Nanobody replacements against a DUF1398 domain-containing protein

The target is a DUF1398 domain-containing protein: MNDQQRQIAQLCKKGAEDNTIDFSEIVKQLIKAGFDRYVVDFCTGNITYYLPNGESLTLKASEEKTPIAELFNIKAIQEAIKEAQLKVINYTYKGFCKKMMVAGCVGYMVSFLGKRAVYFGRTGETHVEYFPK

The starting binder is a nanobody: QVQLQESGGGSVQAGGSLRLSCVASGSTSDILVMDWYRQAPGKQRELVAGILNTGYTRYGDFVKGRFTISRDNAKNTVYLQMDSLKPEDTAVYYCAALAFTGRGGFVTYWGHGTQVTVSS

A model of the two together, with the target as the first chain:
């Protein structure tokens, strides 16, 4: 993994946290830099960016101390995703993450070739959001 | 605006080969992912293969090494080499492009499709 790829991942992470780069632009930048997916783990506070050859970069996201609910609440997860997609007034990435944790989501993966995000709970429940068809 | 034009379809005997091409034109610099899909009569459209603009690929489970997706970035063209064709591969094959819109969103463009017919 080269220094330009590390810089792009760092800029995408900071841009998400600062609400200066939206989801589709993050995906564009990561694809053009050569990444094929990333994983957010709310339990560890880590975000991991992957190259197709298996190399990875793990960055520490901003700390969020919200307890993760035991039950996976699909309806609450879908509402939080919809708010992010519509860019509602007062939307923040930190607010989205907090809502996901309260809804029992322990993390998510975005796959660029798969054209989807997969959200998951601690007992293996999943919710899949596809990119536009 | 992106336009996609497929070519290379036709009729072939089982065990034969075909090579499909998809030429992209228009605002091609915003294309992130290109895919081949197929749709047989009475069936839902299904993924055949996909490729990132950096060259990494995936395939539908039914491909089992028989098809190969590739791209030529200089020509804005994606290819599907189809080998060891079976009658069940008979379908209309569509090219699709996932593109960044410049407004922070995505859009998918579709080609018109090209018919592939495999006779036993």
């Amino acid at each position: 993994m080269n220094d330009q790829q590390r810089q792009i991942a760092q800029l995408c992470k900071k841009g998400a946290e600062d609400n200066t780069i939206d989801f589709s632009e993050i995906v564009k930048q990561l694809i053009k830099a050569g990444f094929d997916r990333y994983v957010v783990d709310f339990c560890t506070g880590n975000i991991t960016y992957y190259l197709p050859n298996g190399e990875s970069l793990t960055l520490k996201a901003s700390e969020e101390k919200t307890p993760i609910a035991e039950l996976f609440n699909i309806k609450a997860i879908q509402e939080a995703i919809k708010e992010a997609q519509l860019k509602v007034i007062n939307y923040t990435y930190k607010g989205f993450c907090k809502k996901m944790m309260v809804a029992g989501c322990v993390g998510y993966m975005v796959s660029f070739l798969g054209k989807r995000a997969v959200y998951f709970g601690r007992t293996g429940e999943t919710h899949v959001e596809y990119f536009p068809k | 605006q992106v336009q996609l034009q497929e070519s290379g379809g036709g009729s072939v005997q089982a065990g034969g080969s075909l090579r499909l091409s998809c030429v992209a034109s228009g605002s091609t610099s915003d294309i992130l992912v290109m895919d081949w899909y197929r749709q047989a009569p009475g069936k839902q459209r299904e993924l055949v293969a996909g490729i990132l603009n950096t060259g990494y690929t995936r395939y539908g489970d039914f491909v089992k090494g028989r098809f190969t997706i590739s791209r030529d970035n200089a020509k804005n063209t994606v290819y599907l080499q189809m080998d060891s064709l079976k009658p069940e591969d008979t379908a209309v094959y569509y090219c699709a492009a996932l593109a960044f819109t410049g407004r922070g969103g995505f859009v998918t463009y579709w080609g018109h499709g090209t018919q592939v017919t495999v006779s036993s």

Numbering is sequential along each chain and follows no antibody scheme. The site on the target combines a helix (F23 to K32), strand residues D36, K115 and R116, and loops carrying P52, L113 and F131. All structures and binding effects here are computed, not measured. Each trial modifies the baseline, the best design so far.

In trial 1, R58->Q/F100->K/G104->K is expected to weaken the complex greatly. Binder R58 hydrogen-bonds to the target's L113 backbone, while binder F100 and G104 meet the helix. The variant cannot be placed reliably. Its new lysines might be repelled by target K28, but the replacements cannot be separated.

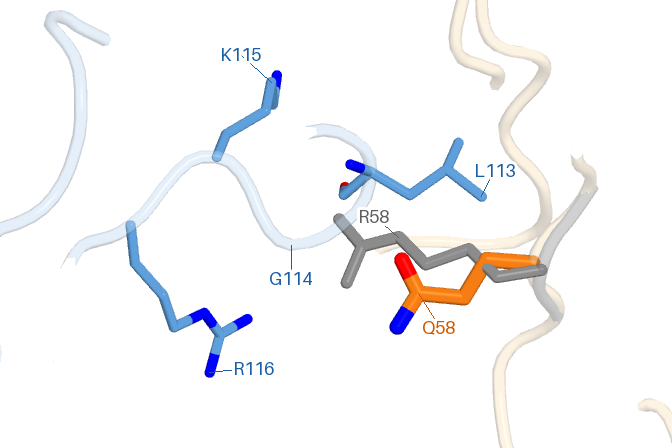
R58->Q overlaid on the baseline near target L113 and R116, with the old side chain gray, the new orange and the target blue. Each close-up shows one of several predicted models, with close polar atoms joined by dashes; the text goes by what most predictions agree on, which may be fewer bonds.

According to the prediction, the L52->F/N53->S/L98->F variant binds far worse than the baseline. Binder L52 nestles among target I31, D36, F112 and L113; binder N53 grazes the helix, and L98 meets target K115 and F131. Crowding at 52 is plausible, though there is no dependable model to show it.

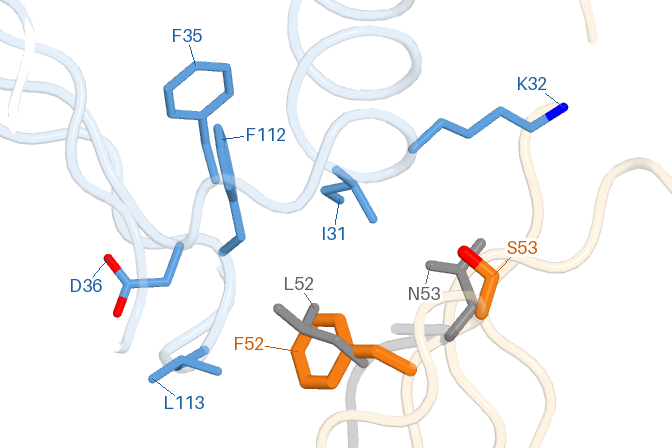
L52->F/N53->S beside target I31, D36, F112 and L113.

With D30->N/L32->A/R58->L, the modelled association deteriorates sharply, leaving the binding mode uncertain. Binder D30 only brushes target K28, but alanine would shorten L32's reach toward target K28 and I31, and leucine cannot make R58's side-chain hydrogen bond. Either loss could matter.

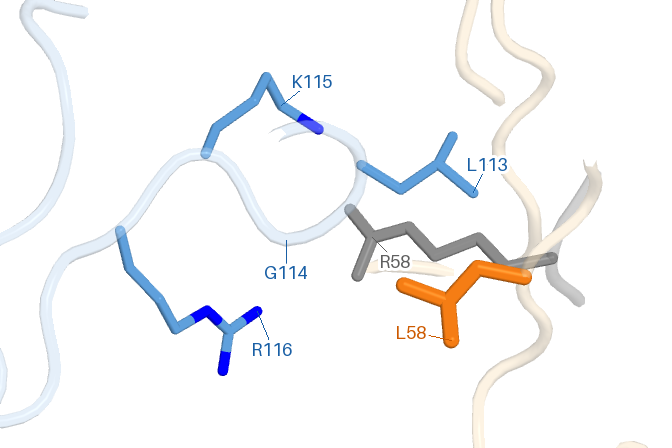
R58->L beside target L113 through R116.

The G104->T variant is predicted to bind about as strongly as the baseline, and is not kept. The backbone hydrogen bond to target S24 disappears and threonine finds no lasting partner, which suggests that this bond is dispensable.

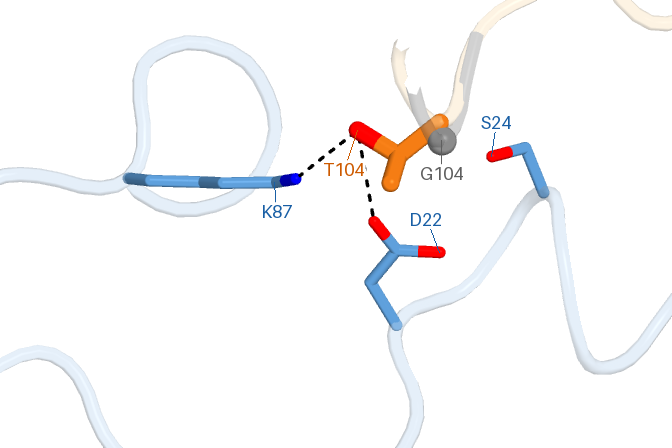
G104->T with target D22, S24 and K87.

For G50->V, the computed effect on binding is strongly unfavorable. This CDR2 glycine lies just within reach of target L113. No convincing complex emerges, perhaps because a branched side chain has no room there.

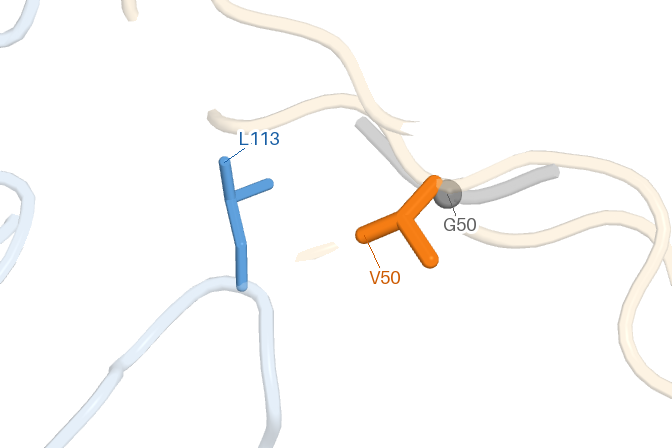
G50->V next to target L113.

With S29->D/I51->M/F100->S, predicted binding goes up, and this becomes the baseline. Binder F100 lay against target S24, E25 and K28; serine merely skims K28. Position 29 shifts its faint contact from target K32 to K28, and 51 stays marginal to target L113. Meanwhile binder D30 gains a salt bridge to target K28, and binder T54 settles against target I31. Removing the ring may free the lysine to pair with a more acidic CDR1, though no replacement is tested alone.

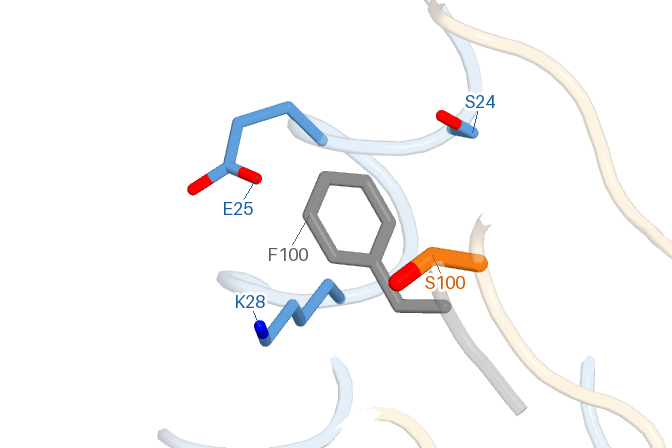
F100->S facing target S24, E25 and K28.

M51->I/Y56->V/L98->F is expected to strengthen the complex, and is carried forward. The restored isoleucine still only grazes target L113. Valine keeps tyrosine's contacts with target P52 and L113 but leaves D36, while binder F98 takes over leucine's contacts with target K115 and F131. Elsewhere, binder N53 gains a hydrogen bond to the target's I31 backbone, binder V33 reaches target L113, and binder T54 moves from target I31 to G34. Binder Y37 loses its hydrogen bond to target K115, and binder L52 its contact with target F112.

A ring at 98 could suit the neighboring aromatic and the lysine's hydrocarbon stem. L98->F also appeared in trial 2, so its companions or the earlier background probably explain that loss.

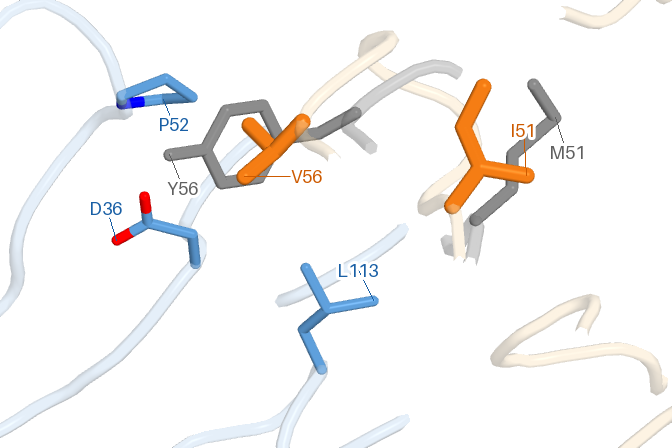
Y56->V/M51->I with target D36, P52 and L113.

The prediction has V56->Y/F98->Y/V107->I binding far worse than the baseline. Binder Y56 regains target D36, and Y98 keeps its packing while adding a hydrogen bond to the target's P132 backbone. Position 107 loses a glancing contact with target K133, and binder N53 loses its hydrogen bond. These exchanges do not readily explain so large a drop; added contacts need not mean a better fit.

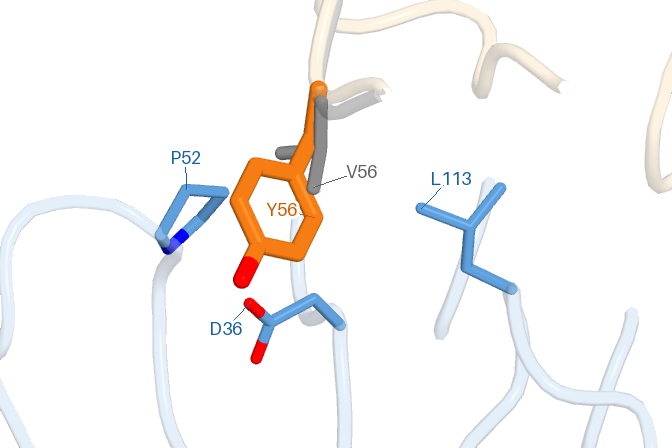
V56->Y beside target D36, P52 and L113.

With D35->E, the modelled association improves, giving a new baseline. Both acids form a salt bridge to target K115, and binder L52 loses its contact with target I31. Glutamate's extra methylene presumably lets the charges meet with better geometry.

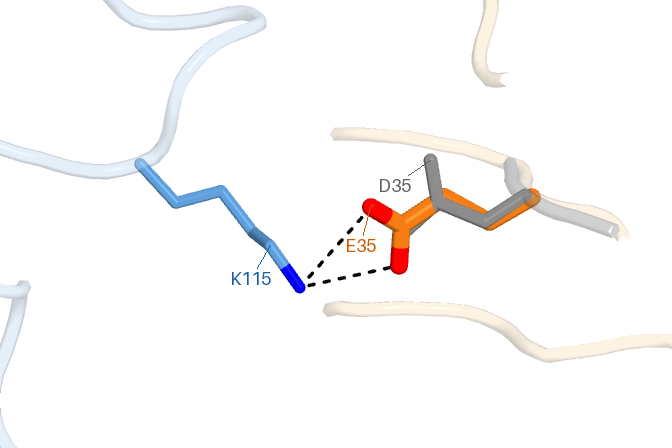
D35->E facing target K115.

The V56->K variant is predicted to bind much less strongly than the baseline. Valine covers target P52 and L113, and lysine yields no trustworthy arrangement. Bringing a charge onto this nonpolar patch is probably costly, even with target D36 nearby.

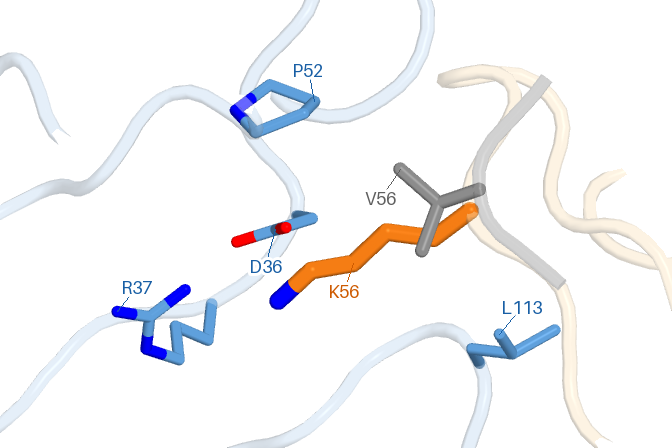
V56->K overlaid on the baseline near target D36, R37, P52 and L113.

For F106->L, the computed effect is strongly unfavorable. The binder's ring rests against target F23, S24, F131 and P132. With leucine the complex is poorly defined, suggesting that this pocket needs a broad, flat side chain as well as a hydrophobic one.

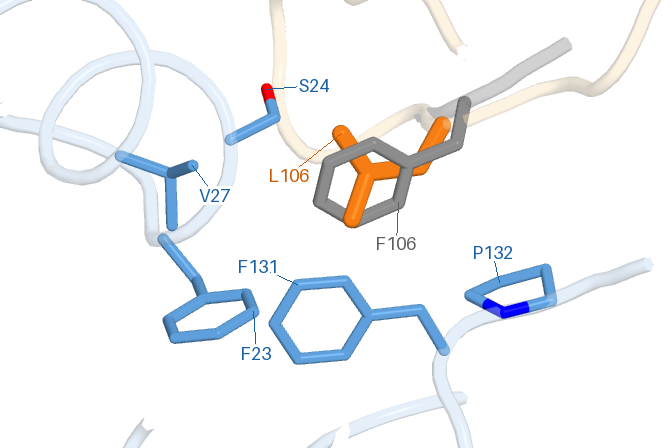
F106->L among target F23, S24, V27, F131 and P132.

With V56->F/F98->G/G102->S, predicted binding falls steeply, and no clear orientation remains. Glycine removes the ring lying against target K115 and F131, while phenylalanine may crowd target P52 and L113. Binder G102 has no persistent contact, although replacing it could alter the loop.

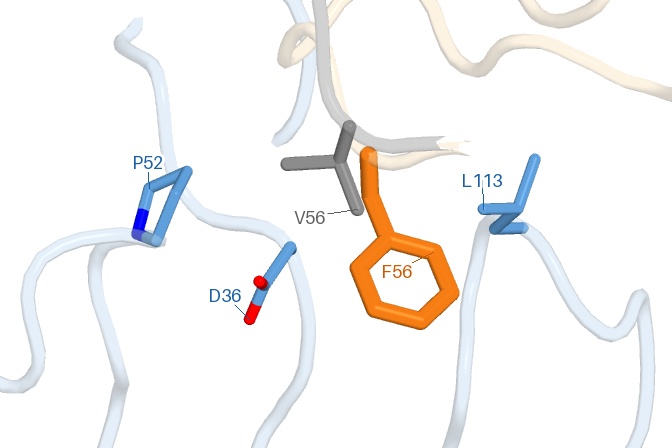
V56->F overlaid on the baseline near target D36, P52 and L113.

L52->E/R58->G/F106->E is expected to weaken the complex severely. The new contacts are unknown, but in the baseline geometry one acid would face target D36, F112 and L113, and another would enter the aromatic pocket. Glycine would also forfeit the hydrogen bond to target L113.

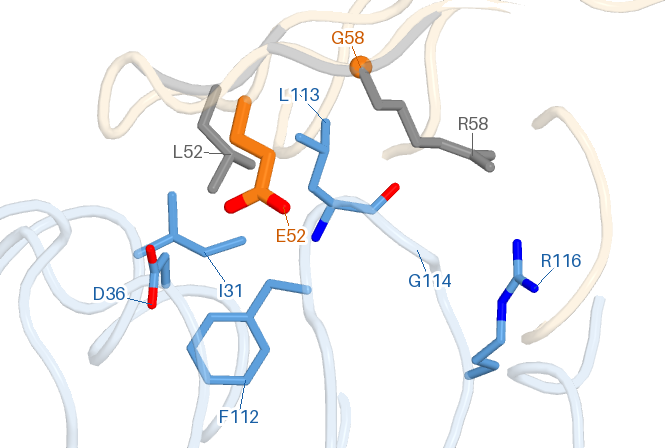
L52->E/R58->G overlaid on the baseline near target D36, F112, L113 and R116.

According to the prediction, F98->I binds far worse than the baseline. Phenylalanine's packing against target K115 and F131 gives way to an unresolved interface. Since leucine served here earlier, isoleucine's branching near the backbone may matter alongside the missing ring.

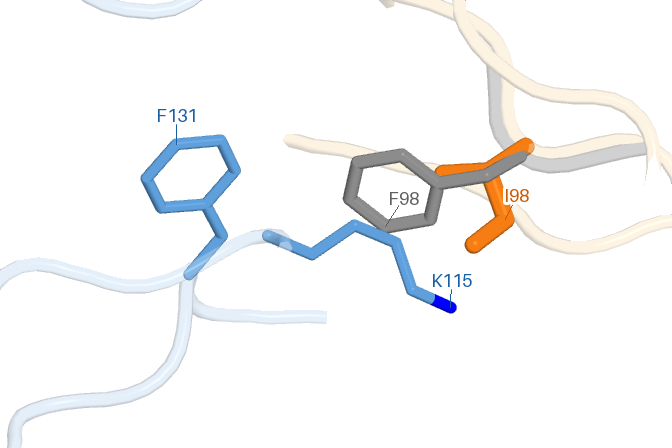
F98->I overlaid on the baseline near target K115 and F131.

With L52->F/F98->W/F106->Y, the modelled association deteriorates greatly. All three enlarge side chains already in close contact, at target L113 for position 52 and target F131 for the others. Overfilling is a reasonable inference, with no reliable structure to confirm it.

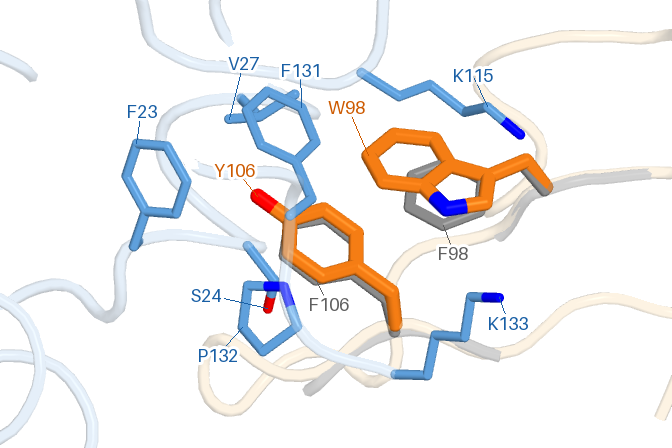
F106->Y/F98->W overlaid on the baseline near target F23, K115, F131 and P132.

The D30->R/F98->L/F106->Y variant is predicted to bind much less strongly, and its placement is uncertain. Arginine would turn the salt bridge with target K28 into repulsion, leucine would shrink the surface offered to target F131, and tyrosine would bring a hydroxyl to a largely nonpolar pocket. Their individual costs are unknown.

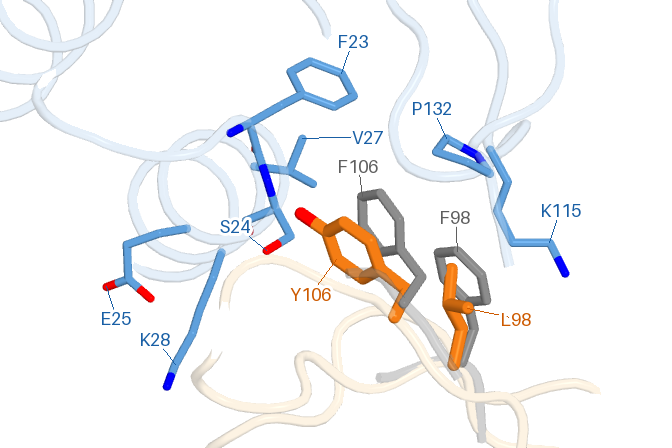
F106->Y/F98->L overlaid on the baseline near target F23, S24, K115 and P132.

For E35->N/L52->E/G104->D, the computed verdict is strongly unfavorable, with no settled complex. Asparagine cannot keep the salt bridge to target K115. The new acids at 52 and 104 would lie near target D36 and D22 respectively, so repulsion may contribute.

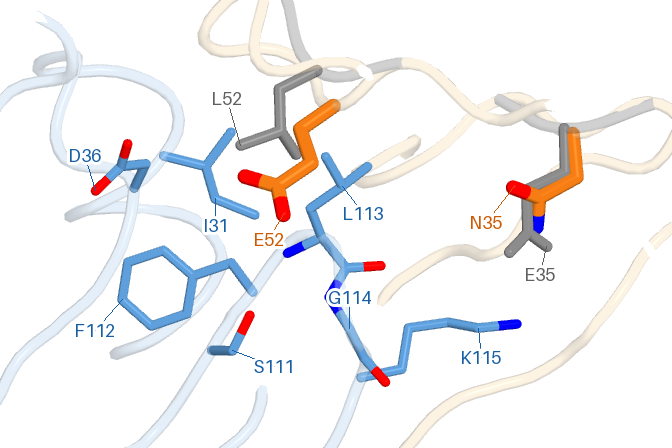
L52->E/E35->N overlaid on the baseline near target D36, L113 and K115.

With L52->E/T57->S/F98->I, predicted binding drops sharply, and the contacts cannot be read with confidence. Binder T57 only skirts target L113. F98->I was damaging alone and could suffice, so the cost of glutamate beside target D36 remains an inference.

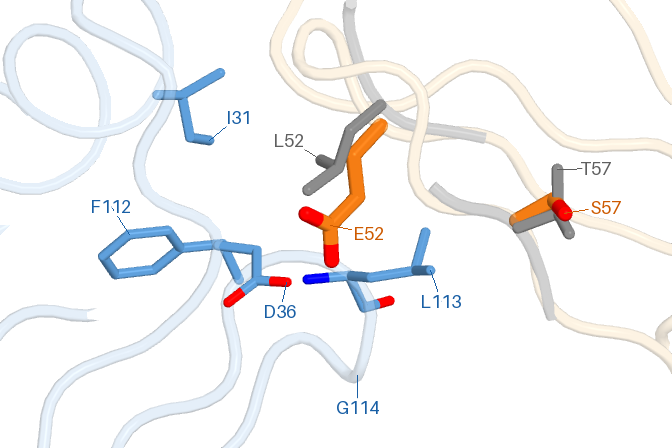
L52->E/T57->S overlaid on the baseline near target D36, F112 and L113.

The best design comes from trial 9 and carries S29->D/D35->E/Y56->V/L98->F/F100->S. It has a confidently modelled interface and is predicted to bind far better than the start: QVQLQESGGGSVQAGGSLRLSCVASGSTDDILVMEWYRQAPGKQRELVAGILNTGVTRYGDFVKGRFTISRDNAKNTVYLQMDSLKPEDTAVYYCAAFASTGRGGFVTYWGHGTQVTVSS

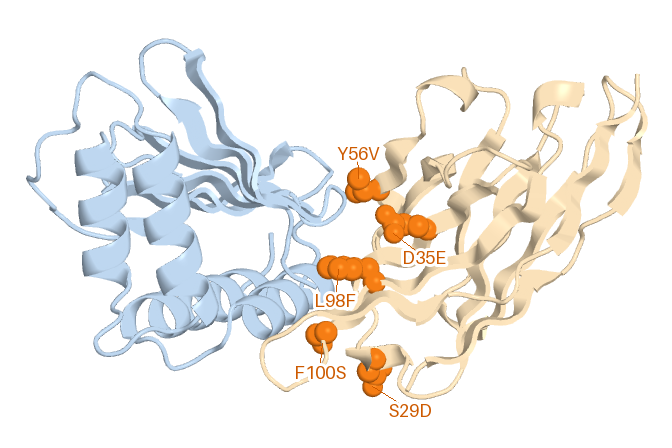
The final complex, with the target pale blue, the binder pale orange and side chains that differ from the start as orange spheres.

The predictions favor a closely fitted hydrophobic interface supported by acids that meet the target's lysines. In CDR3, they favor phenylalanine at both 98 and 106, around target F131. In CDR2, they favor G50, L52 and V56 around target L113, with binder N53 and R58 hydrogen-bonding to the target backbone. In CDR1, they favor E35 opposite target K115, D30 opposite target K28, and nonpolar L32 and V33 alongside. The evidence is firmest at binder positions 35, 50, 56, 98 and 106, each of which was replaced alone.

Serine at 100 is compatible with better predicted binding, and threonine at 104 is tolerated in the starting design. The predictions argue against valine at 50, lysine at 56, isoleucine at 98 and leucine at 106. Less directly, they also discourage extra bulk or an acid at 52, and larger or more polar rings at 98 and 106.